# Editing a nanobody against a DUF5615 protein

A histidine in a short loop just past a helix was the landmark of this site on a bacterial DUF5615 domain-containing protein. The binder was a 120-residue nanobody. All structures and effects on binding came from computational prediction, and none was measured.

Target: MKIVIDESVSYGLAEILRKAGYVVISIADTSSAGKHDEEIFQTVTENNAILITRDYHFTNPLRFPPDKTGGIIYIRHGNLTSAEEIDLVQKFLSLHSYSGFSRRLVTLYKGRVKIR

Starting nanobody: QVQLQESGGGLVQPGGSLRLSCAASGFTFSEAGMSWVRQAPGEGREWVSSINPDGNFKFYAKSVKGRFTIARDNVKNTLYLLMDSLKSDDTAVYYCAKYSETNDRISWSWGQGTQVTVSS

Computed backbone of the complex, before any changes:
């Protein structure tokens, strides 16, 4: 299983997931924002990966259809510290089957989960 | 009613190994995330490890990473904790834990625990 993390998510999360034994692809921004999002999504679809992002653009299913991915985990921005972000993602991944969120959009906010 | 029964604890020397088991009943085990939690004498409960329902995601506390392995058997409705390279700091009662989902709350169900004692 592969996980793509864009630049909006803390590197601490990538390190924890790698140490847990997962293949994590961290994306650095080398192009303009709009074109960059499409390049990230292409990497996700080519690897059948889970995308973890704080970028709300990936919640648009017409641009970024979740059913072409291993799932999109959108962390809804708030006043999350790096530690809170890691805890939120780790708790979600610990509590839900992959089959339950694969190819779907997951929205995480502090203490709450929505899967579409 | 959720029932969790831990077993496999005991007395072991430092550097030794143990395998804990948790027999689960009263819920659909294959749909539940599961955890191991431990409590040393005079301390609060410390999260040890978690595993998601289909076993694709496993997480460990920093204090046990590389030494402990969580596993599950969804056919036998059993959770495991394989403990290697045990240290005296691992001495605790180990609990199997399952979250319970209600209309507006998440709560945890716990077993009775199994004692692990690591001493020379």
């Amino acid at each position: 299983m592969k996980i793509v993390i864009d630049e909006s998510v803390s590197y601490g999360l990538a390190e924890i997931l790698r140490k847990a034994g997962y293949v994590v692809i961290s994306i650095a921004d080398t192009s303009s924002a709009g074109k960059h999002d499409e390049e990230i999504f292409q990497t996700v679809t080519e690897n059948n990966a889970i995308l973890i992002t704080r970028d709300y653009h990936f919640t648009n299913p017409l641009r970024f259809p979740p059913d072409k991915t291993g799932g999109i985990i959108y962390i809804r921005h708030g006043n999350l510290t790096s530690a809170e972000e890691i805890d939120l993602v780790q708790k979600f991944l610990s509590l839900h089957s992959y089959s339950g969120f694969s190819r779907r959009l997951v929205t995480l906010y502090k203490g709450r989960v929505k899967i579409r | 009613q959720v029932q969790l029964q831990e077993s496999g604890g005991g007395l072991v020397q430092p550097g030794g190994s143990l395998r804990l088991s948790c027999a689960a009943s009263g819920f659909t085990f294959s749909e539940a995330g599961m955890s191991w939690v431990r409590q040393a004498p005079g301390e609060g409960r410390e999260w040890v490890s978690s595993i998601n329902p289909d076993g694709n995601f496993k997480f460990y506390a920093k204090s046990v990473k590389g030494r402990f392995t969580i596993a599950r058997d969804n056919v036998k409705n059993t959770l495991y904790l394989l403990m290697d390279s045990l240290k005296s700091d691992d001495t605790a009662v180990y609990y199997c834990a399952k979250y319970s989902e209600t209309n507006d709350r998440i709560s945890w169900s716990w077993g009775q625990g199994t004692q692990v004692t690591v001493s020379s």

Numbering runs sequentially along each chain, without an antibody scheme. The histidine was target H96, and the nanobody's CDR2 lay across its loop and the neighbouring helix. Each variant was compared with the baseline, meaning the best design up to that point, and edits were carried forward only where I say so.

## D54I and N56F

The CDR2 pair D54I and N56F was predicted to be strongly affinity-reducing. Binder D54 had hydrogen-bonded to the backbone of target Y98, while N56 lay against target M1 and Y98. The variant could not be placed reliably. Isoleucine cannot make that side-chain hydrogen bond, a plausible cost, but either edit could have been responsible.

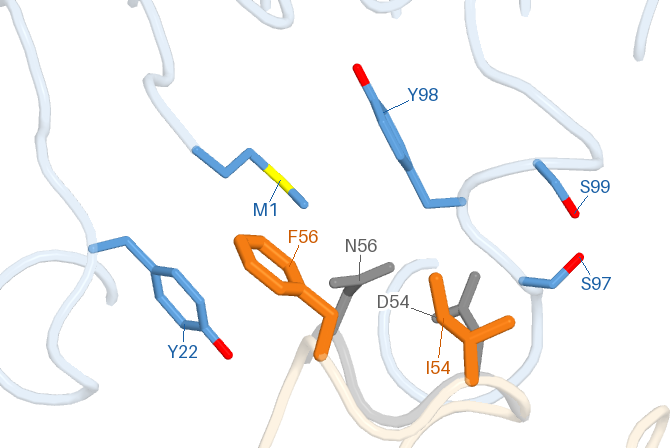
D54I and N56F overlaid on the earlier pose near target M1, Y22, S97 and Y98, with old side chains gray, new ones orange and target residues blue. In every panel, a dashed line is a polar contact in that particular model; the text goes by what most predictions agree on, which may be fewer bonds.

## N103D

Carrying N103D in CDR3, the binder was essentially unchanged in predicted binding. The asparagine had no consistent partner, and the aspartate only grazed target G111. The new charge probably sat too far out to matter.

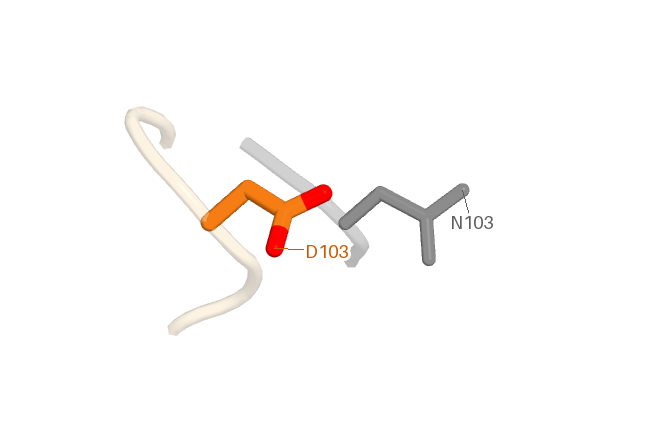
N103D with the old binder overlaid on the new pose and no target residue near enough to draw.

## F57Y and K58Q

The modelled effect of F57Y with K58Q, both in CDR2, was severely detrimental. Binder F57 had nestled among target M1, Y22, I50, L93 and F101, and K58 had bonded to target Y22 through its backbone. No dependable pose emerged afterwards. Burying a hydroxyl among such greasy neighbours may have been costly, though the two edits were not separated.

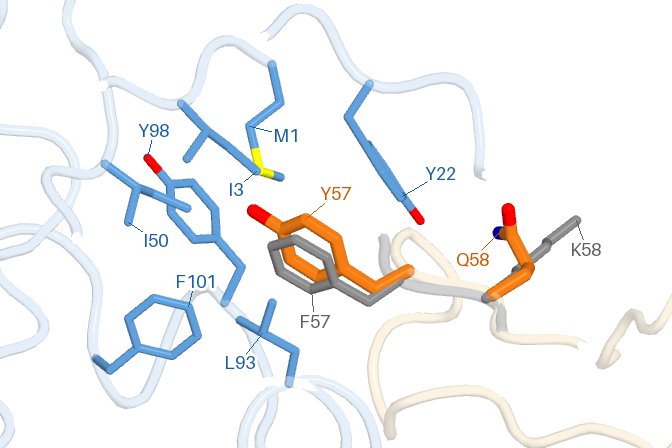
F57Y and K58Q on the earlier pose, near target M1, Y22, I50, L93 and F101.

## P53A

With P53A in CDR2, the binder's hold was expected to loosen greatly. The proline had rested against target L95, H96 and S97, whereas the alanine variant had no clear placement. Proline both restricts the backbone and offers a compact nonpolar ring, and either property may have been needed.

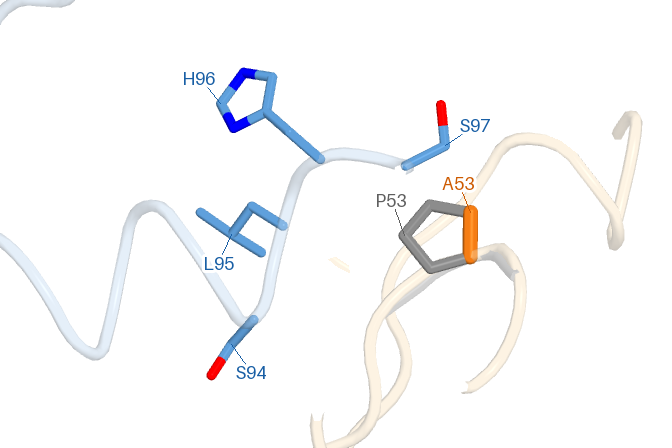
P53A on the earlier pose, beside target S94, L95, H96 and S97.

## N56G

N56G in CDR2 came out as affinity-reducing in the prediction. The asparagine had leaned on target M1 and Y98, and with glycine the binding geometry became uncertain. Losing that side chain, or making the loop floppier, could explain the decline.

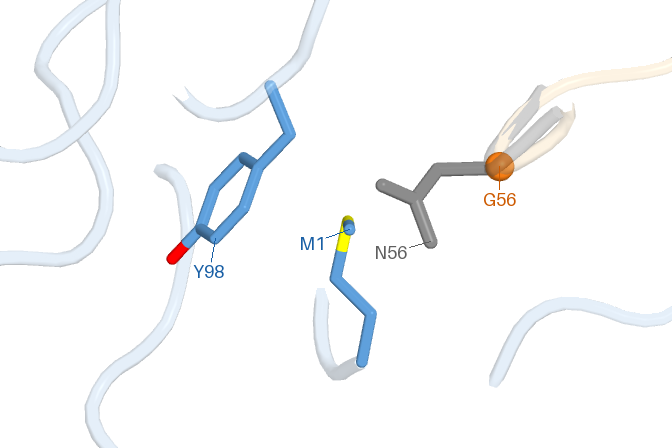
N56G beside target M1 and Y98.

## I106E

With I106E in CDR3, the binder was improved in computed binding. Isoleucine had found no lasting contact, but glutamate formed a salt bridge with target K91. Binder Y99 also gained packing and a hydrogen bond with that lysine, so pairing the charges seemed to draw CDR3 onto the helix. I106E joined the baseline.

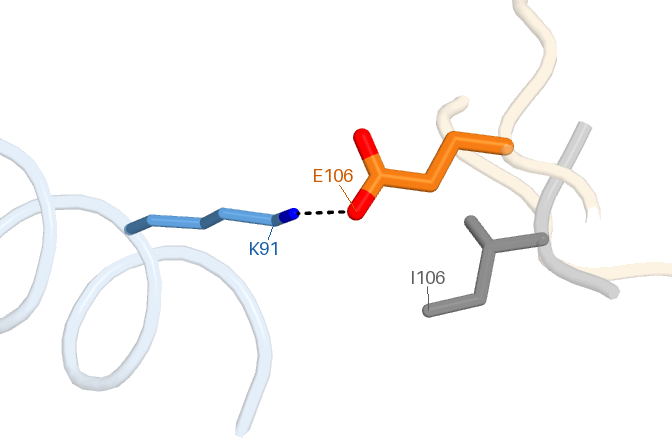
I106E beside target K91.

## E31I and P53N

The predicted effect of E31I with P53N was highly detrimental. Binder E31, in CDR1, had made no steady contact, while P53 had fitted against target L95, H96 and S97. The variant's position could not be resolved. Given P53A, I suspected the lost proline, although E31I could have contributed.

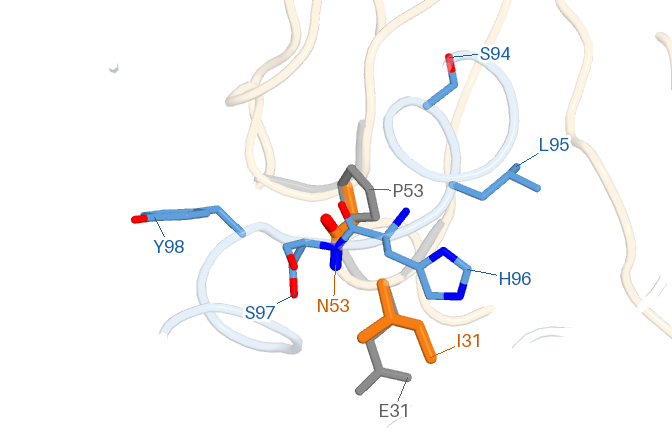
E31I and P53N on the earlier pose, with target S94 through Y98.

## E106L

Once E106L was present, the modelled hold loosened. Leucine reached target L95, but the salt bridge to target K91 disappeared, as did binder Y99's contacts with that lysine. In this pose, a hydrophobic contact from CDR3 was apparently a poor trade for the charge pair.

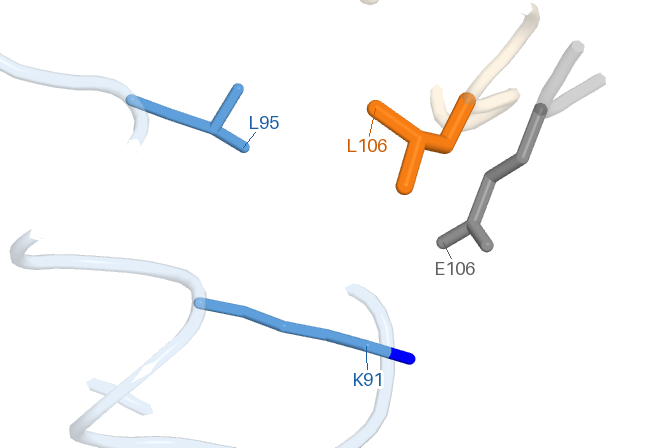
E106L near target K91 and L95.

## F59S

F59S in CDR2 was predicted to be roughly affinity-neutral. The ring had covered target L17, A20, Q90 and L93, whereas serine hydrogen-bonded to target S94 in a shifted pose. Binder I51 and N52 gained main-chain hydrogen bonds with target S94, and binder S50 met target L95. Meanwhile, the links from binder P53, D54 and N56 to target L95, Y98 and M1, respectively, were lost. Gains and losses may have cancelled, and the baseline kept F59.

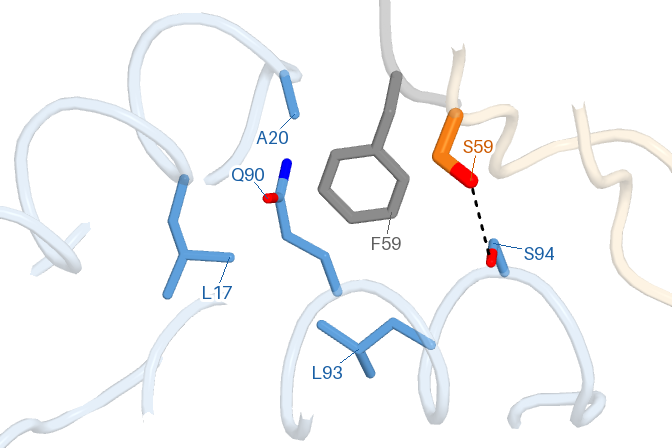
F59S among target L17, A20, Q90, L93 and S94.

## D54E and K58A

Carrying D54E and K58A in CDR2, the binder was greatly improved in predicted binding. Glutamate preserved the aspartate's contact with target S97 and its hydrogen bond to the backbone of target Y98. Binder position 58 gave up its backbone bond to target Y22 and, as alanine, merely brushed target S94.

The pose shifted, pairing the backbones of binder I51 and N52 with that of target S94 and bringing binder S50 against target L95. Binder N52 lost its bond to target H96, P53 left target L95, and N56 left target M1. The longer acid may have let the loop move while keeping the Y98 bond, which F59S had lost in a similar shift. Removing the lysine could also have helped, so neither edit could claim the gain alone. Both entered the baseline.

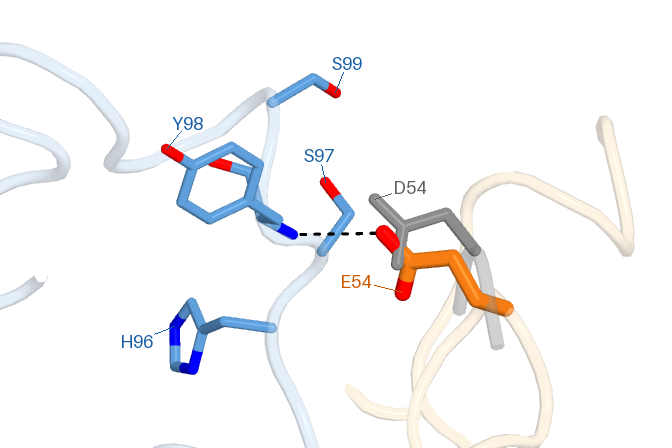
D54E beside target H96, S97, Y98 and S99.

## F57I

The computed effect of F57I was very detrimental. In the shifted baseline, this CDR2 ring touched target A20, Y22, Q90, L93 and S94, but isoleucine retained only Y22. Binder F59 moved from target D87 and K91 toward I16, A20 and S94, and binder Y99 lost a hydrogen bond to target H96. The smaller, branched side chain probably underfilled the patch and unsettled its neighbours.

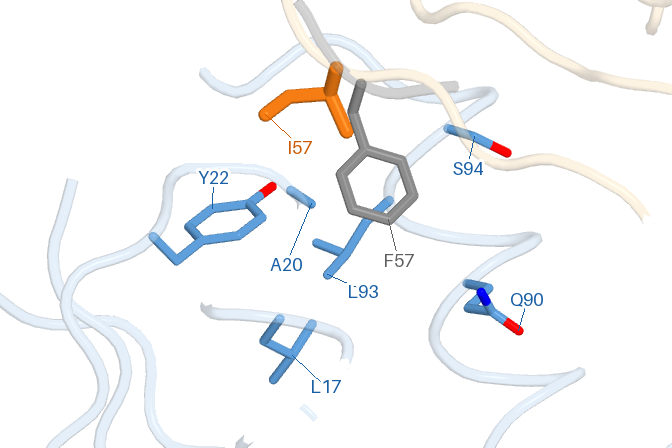
F57I among target L17, A20, Y22, Q90, L93 and S94.

## G33W and R105F

With G33W in CDR1 and R105F in CDR3, the hold was expected to weaken sharply. Binder G33 had just reached target L95, and R105 had sat near the like-charged target R112. Although that potential repulsion was removed, no trustworthy pose resulted. Tryptophan may have been too bulky for the glycine's place, but the pairing left the cause open.

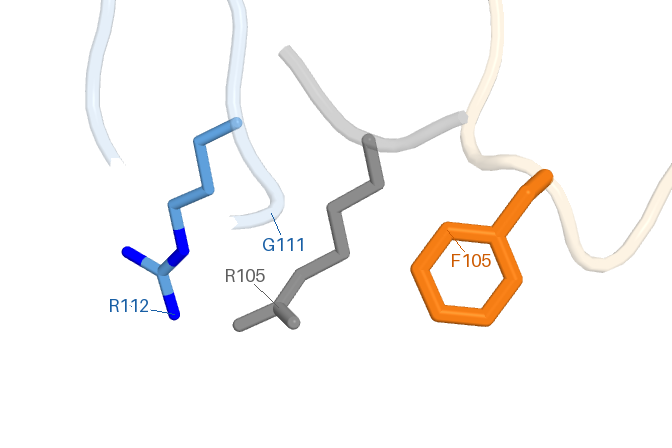
R105F on the earlier pose, near target G111 and R112.

## E54Y

E54Y in CDR2 was modelled as strongly affinity-reducing. Glutamate had touched target S97 and bonded to the backbone of target Y98, while the tyrosine variant lacked a convincing fit. A carboxylate accepts hydrogen bonds well from backbone amides, which could explain why aspartate and glutamate served here and variants with tyrosine or isoleucine fared badly.

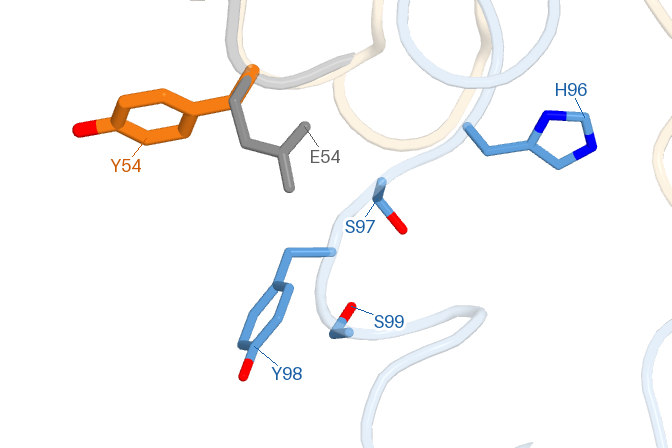
E54Y on the earlier pose, beside target H96 through S99.

## G33V and F57L

Bearing G33V in CDR1 and F57L in CDR2, the binder was badly impaired in predicted binding. Glycine had skimmed target L95, and phenylalanine had spanned the patch around target Y22 and L93. The new contacts were too uncertain to read. Losing the ring was consistent with F57I, though crowding by valine remained possible.

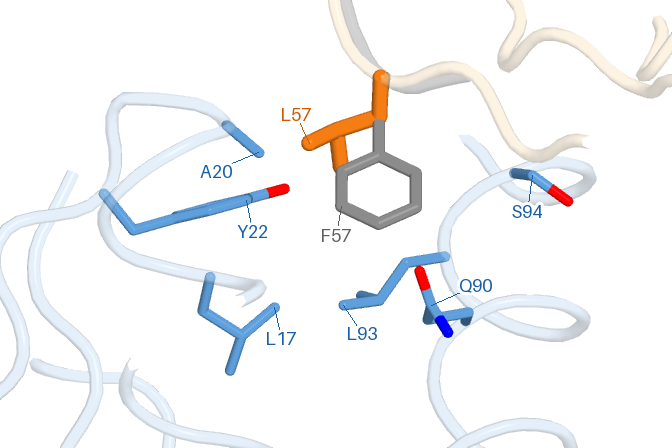
F57L on the earlier pose, among target L17, A20, Y22, Q90, L93 and S94.

## F57T

The effect of F57T on modelled binding was heavily detrimental. Threonine kept target Y22 and L93 but no longer reached A20, Q90 or S94. As with isoleucine, binder F59 shifted toward target I16, A20 and S94, and binder Y99 lost its bond to target H96. Such similar behaviour from polar and nonpolar replacements suggested that the ring's size and shape mattered.

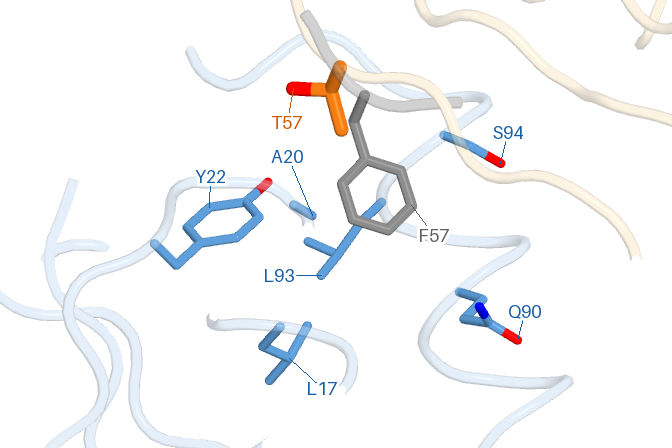
F57T among target L17, A20, Y22, Q90, L93 and S94.

## E101Y

With E101Y in CDR3, the hold was predicted to tighten. Glutamate had only lightly touched target V113 and I115. Tyrosine settled against target H96 and I115 and hydrogen-bonded to the latter's backbone, so its ring and hydroxyl appeared well suited to bridging loop and strand. The gain came even though binder E106 exchanged its salt bridge with target K91 for contact with target V113. E101Y was carried forward.

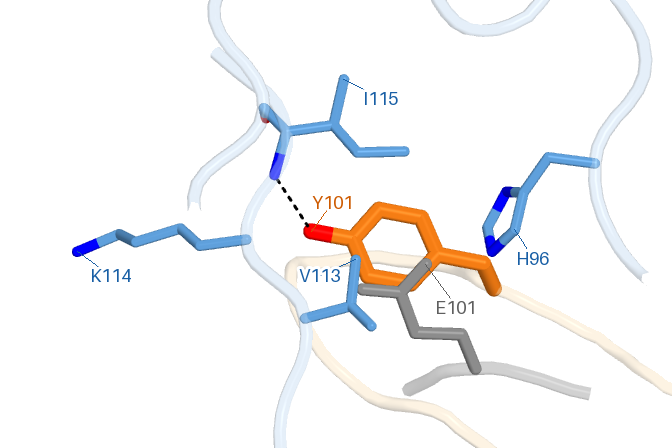
E101Y beside target H96, V113, K114 and I115.

## E106Y

E106Y in CDR3 was computed to be sharply affinity-reducing. Glutamate now lay against target V113, and replacing it left no well-defined pose. Since the salt bridge was already absent, the contacts did not readily explain a loss this large. Bulk or a need for negative charge near the target's basic residues were only guesses.

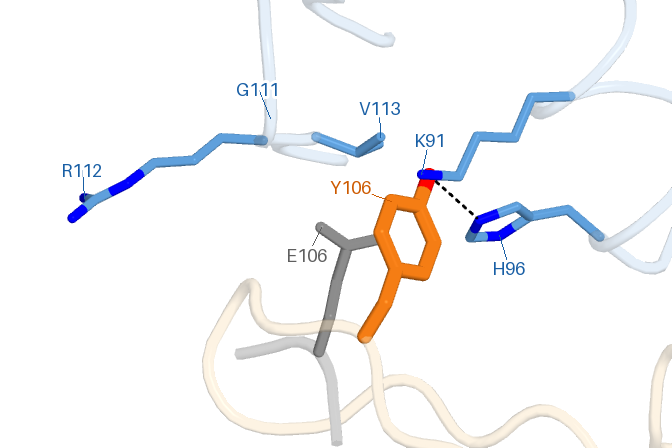
E106Y with target K91, H96, G111, R112 and V113.

## P53L

Carrying P53L in CDR2, the binder was greatly impaired in expected binding. Proline had contacted target H96 and S97, and leucine kept only S97. Binder S50 also came away from target S94 and L95, and binder I51 lost its main-chain bond to target S94. Together with the alanine and asparagine variants, this suggested that proline held the loop in shape.

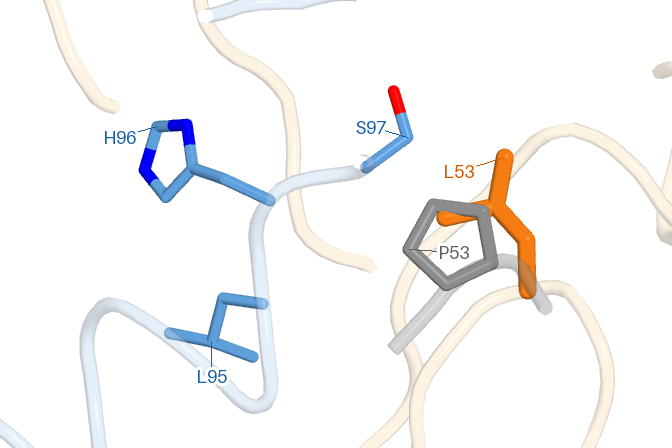
P53L beside target L95, H96 and S97.

## Y99R

The predicted effect of Y99R in CDR3 was severely detrimental. Tyrosine had pressed against target L95 and H96 and hydrogen-bonded to the histidine, but the arginine variant found no reliable placement. A flexible cation was probably a poor substitute for the ring, particularly near target K91.

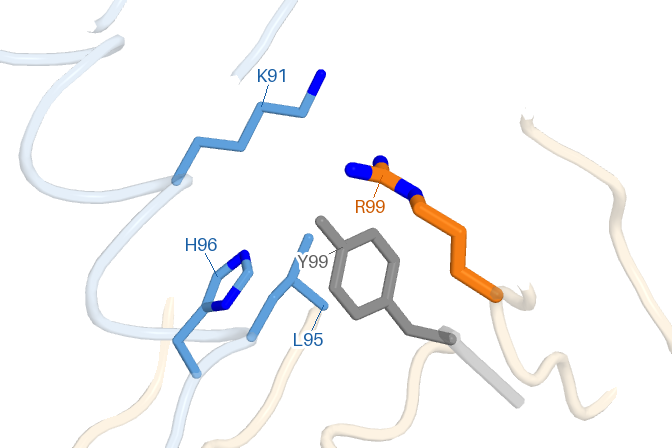
Y99R on the earlier pose, near target K91, L95 and H96.

## The best design and what the target wanted

The best design carried D54E, K58A, E101Y and I106E. It ranked far above the start in predicted binding, with a confidently modelled interface.

Final nanobody: QVQLQESGGGLVQPGGSLRLSCAASGFTFSEAGMSWVRQAPGEGREWVSSINPEGNFAFYAKSVKGRFTIARDNVKNTLYLLMDSLKSDDTAVYYCAKYSYTNDRESWSWGQGTQVTVSS

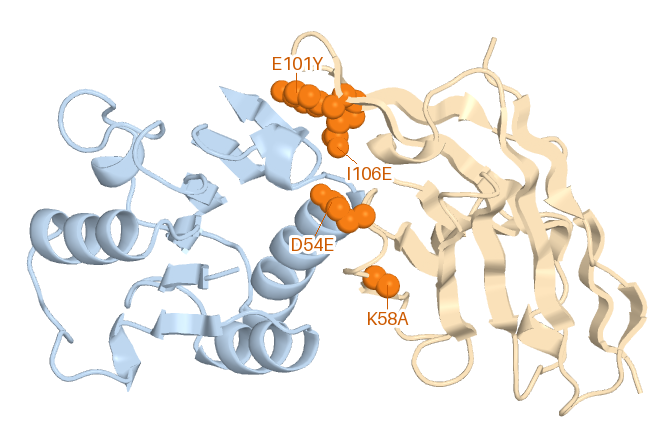
The final complex, with the target pale blue, the binder pale orange and side chains that differ from the start as orange spheres.

In CDR2, the predictions favored phenylalanine at binder position 57, filling the largely hydrophobic patch around target L17, A20, Y22 and L93. They favored proline at 53 against target H96 and S97, and an acid at 54 to bond with the backbone of target Y98. Glutamate there, combined with alanine at 58, did best, in a pose where binder I51 and N52 made main-chain bonds with target S94.

In CDR3, they favored tyrosines at 99 and 101, both lying against target H96 and each supplying a hydrogen bond. Glutamate was preferred at 106 over isoleucine, leucine and tyrosine, although its salt bridge did not persist. Binder positions 59 and 103 each tolerated the one replacement tried, but only in earlier baselines.

The predictions argued against replacing binder P53, F57 or Y99, putting hydrophobic or aromatic residues at 54 or 106, and trimming N56 to glycine. Enlarging binder G33 also looked risky, though it was never tried alone. Overall, they favored rings fitted to the target's nonpolar surface, alongside polar groups placed to meet its exposed backbone.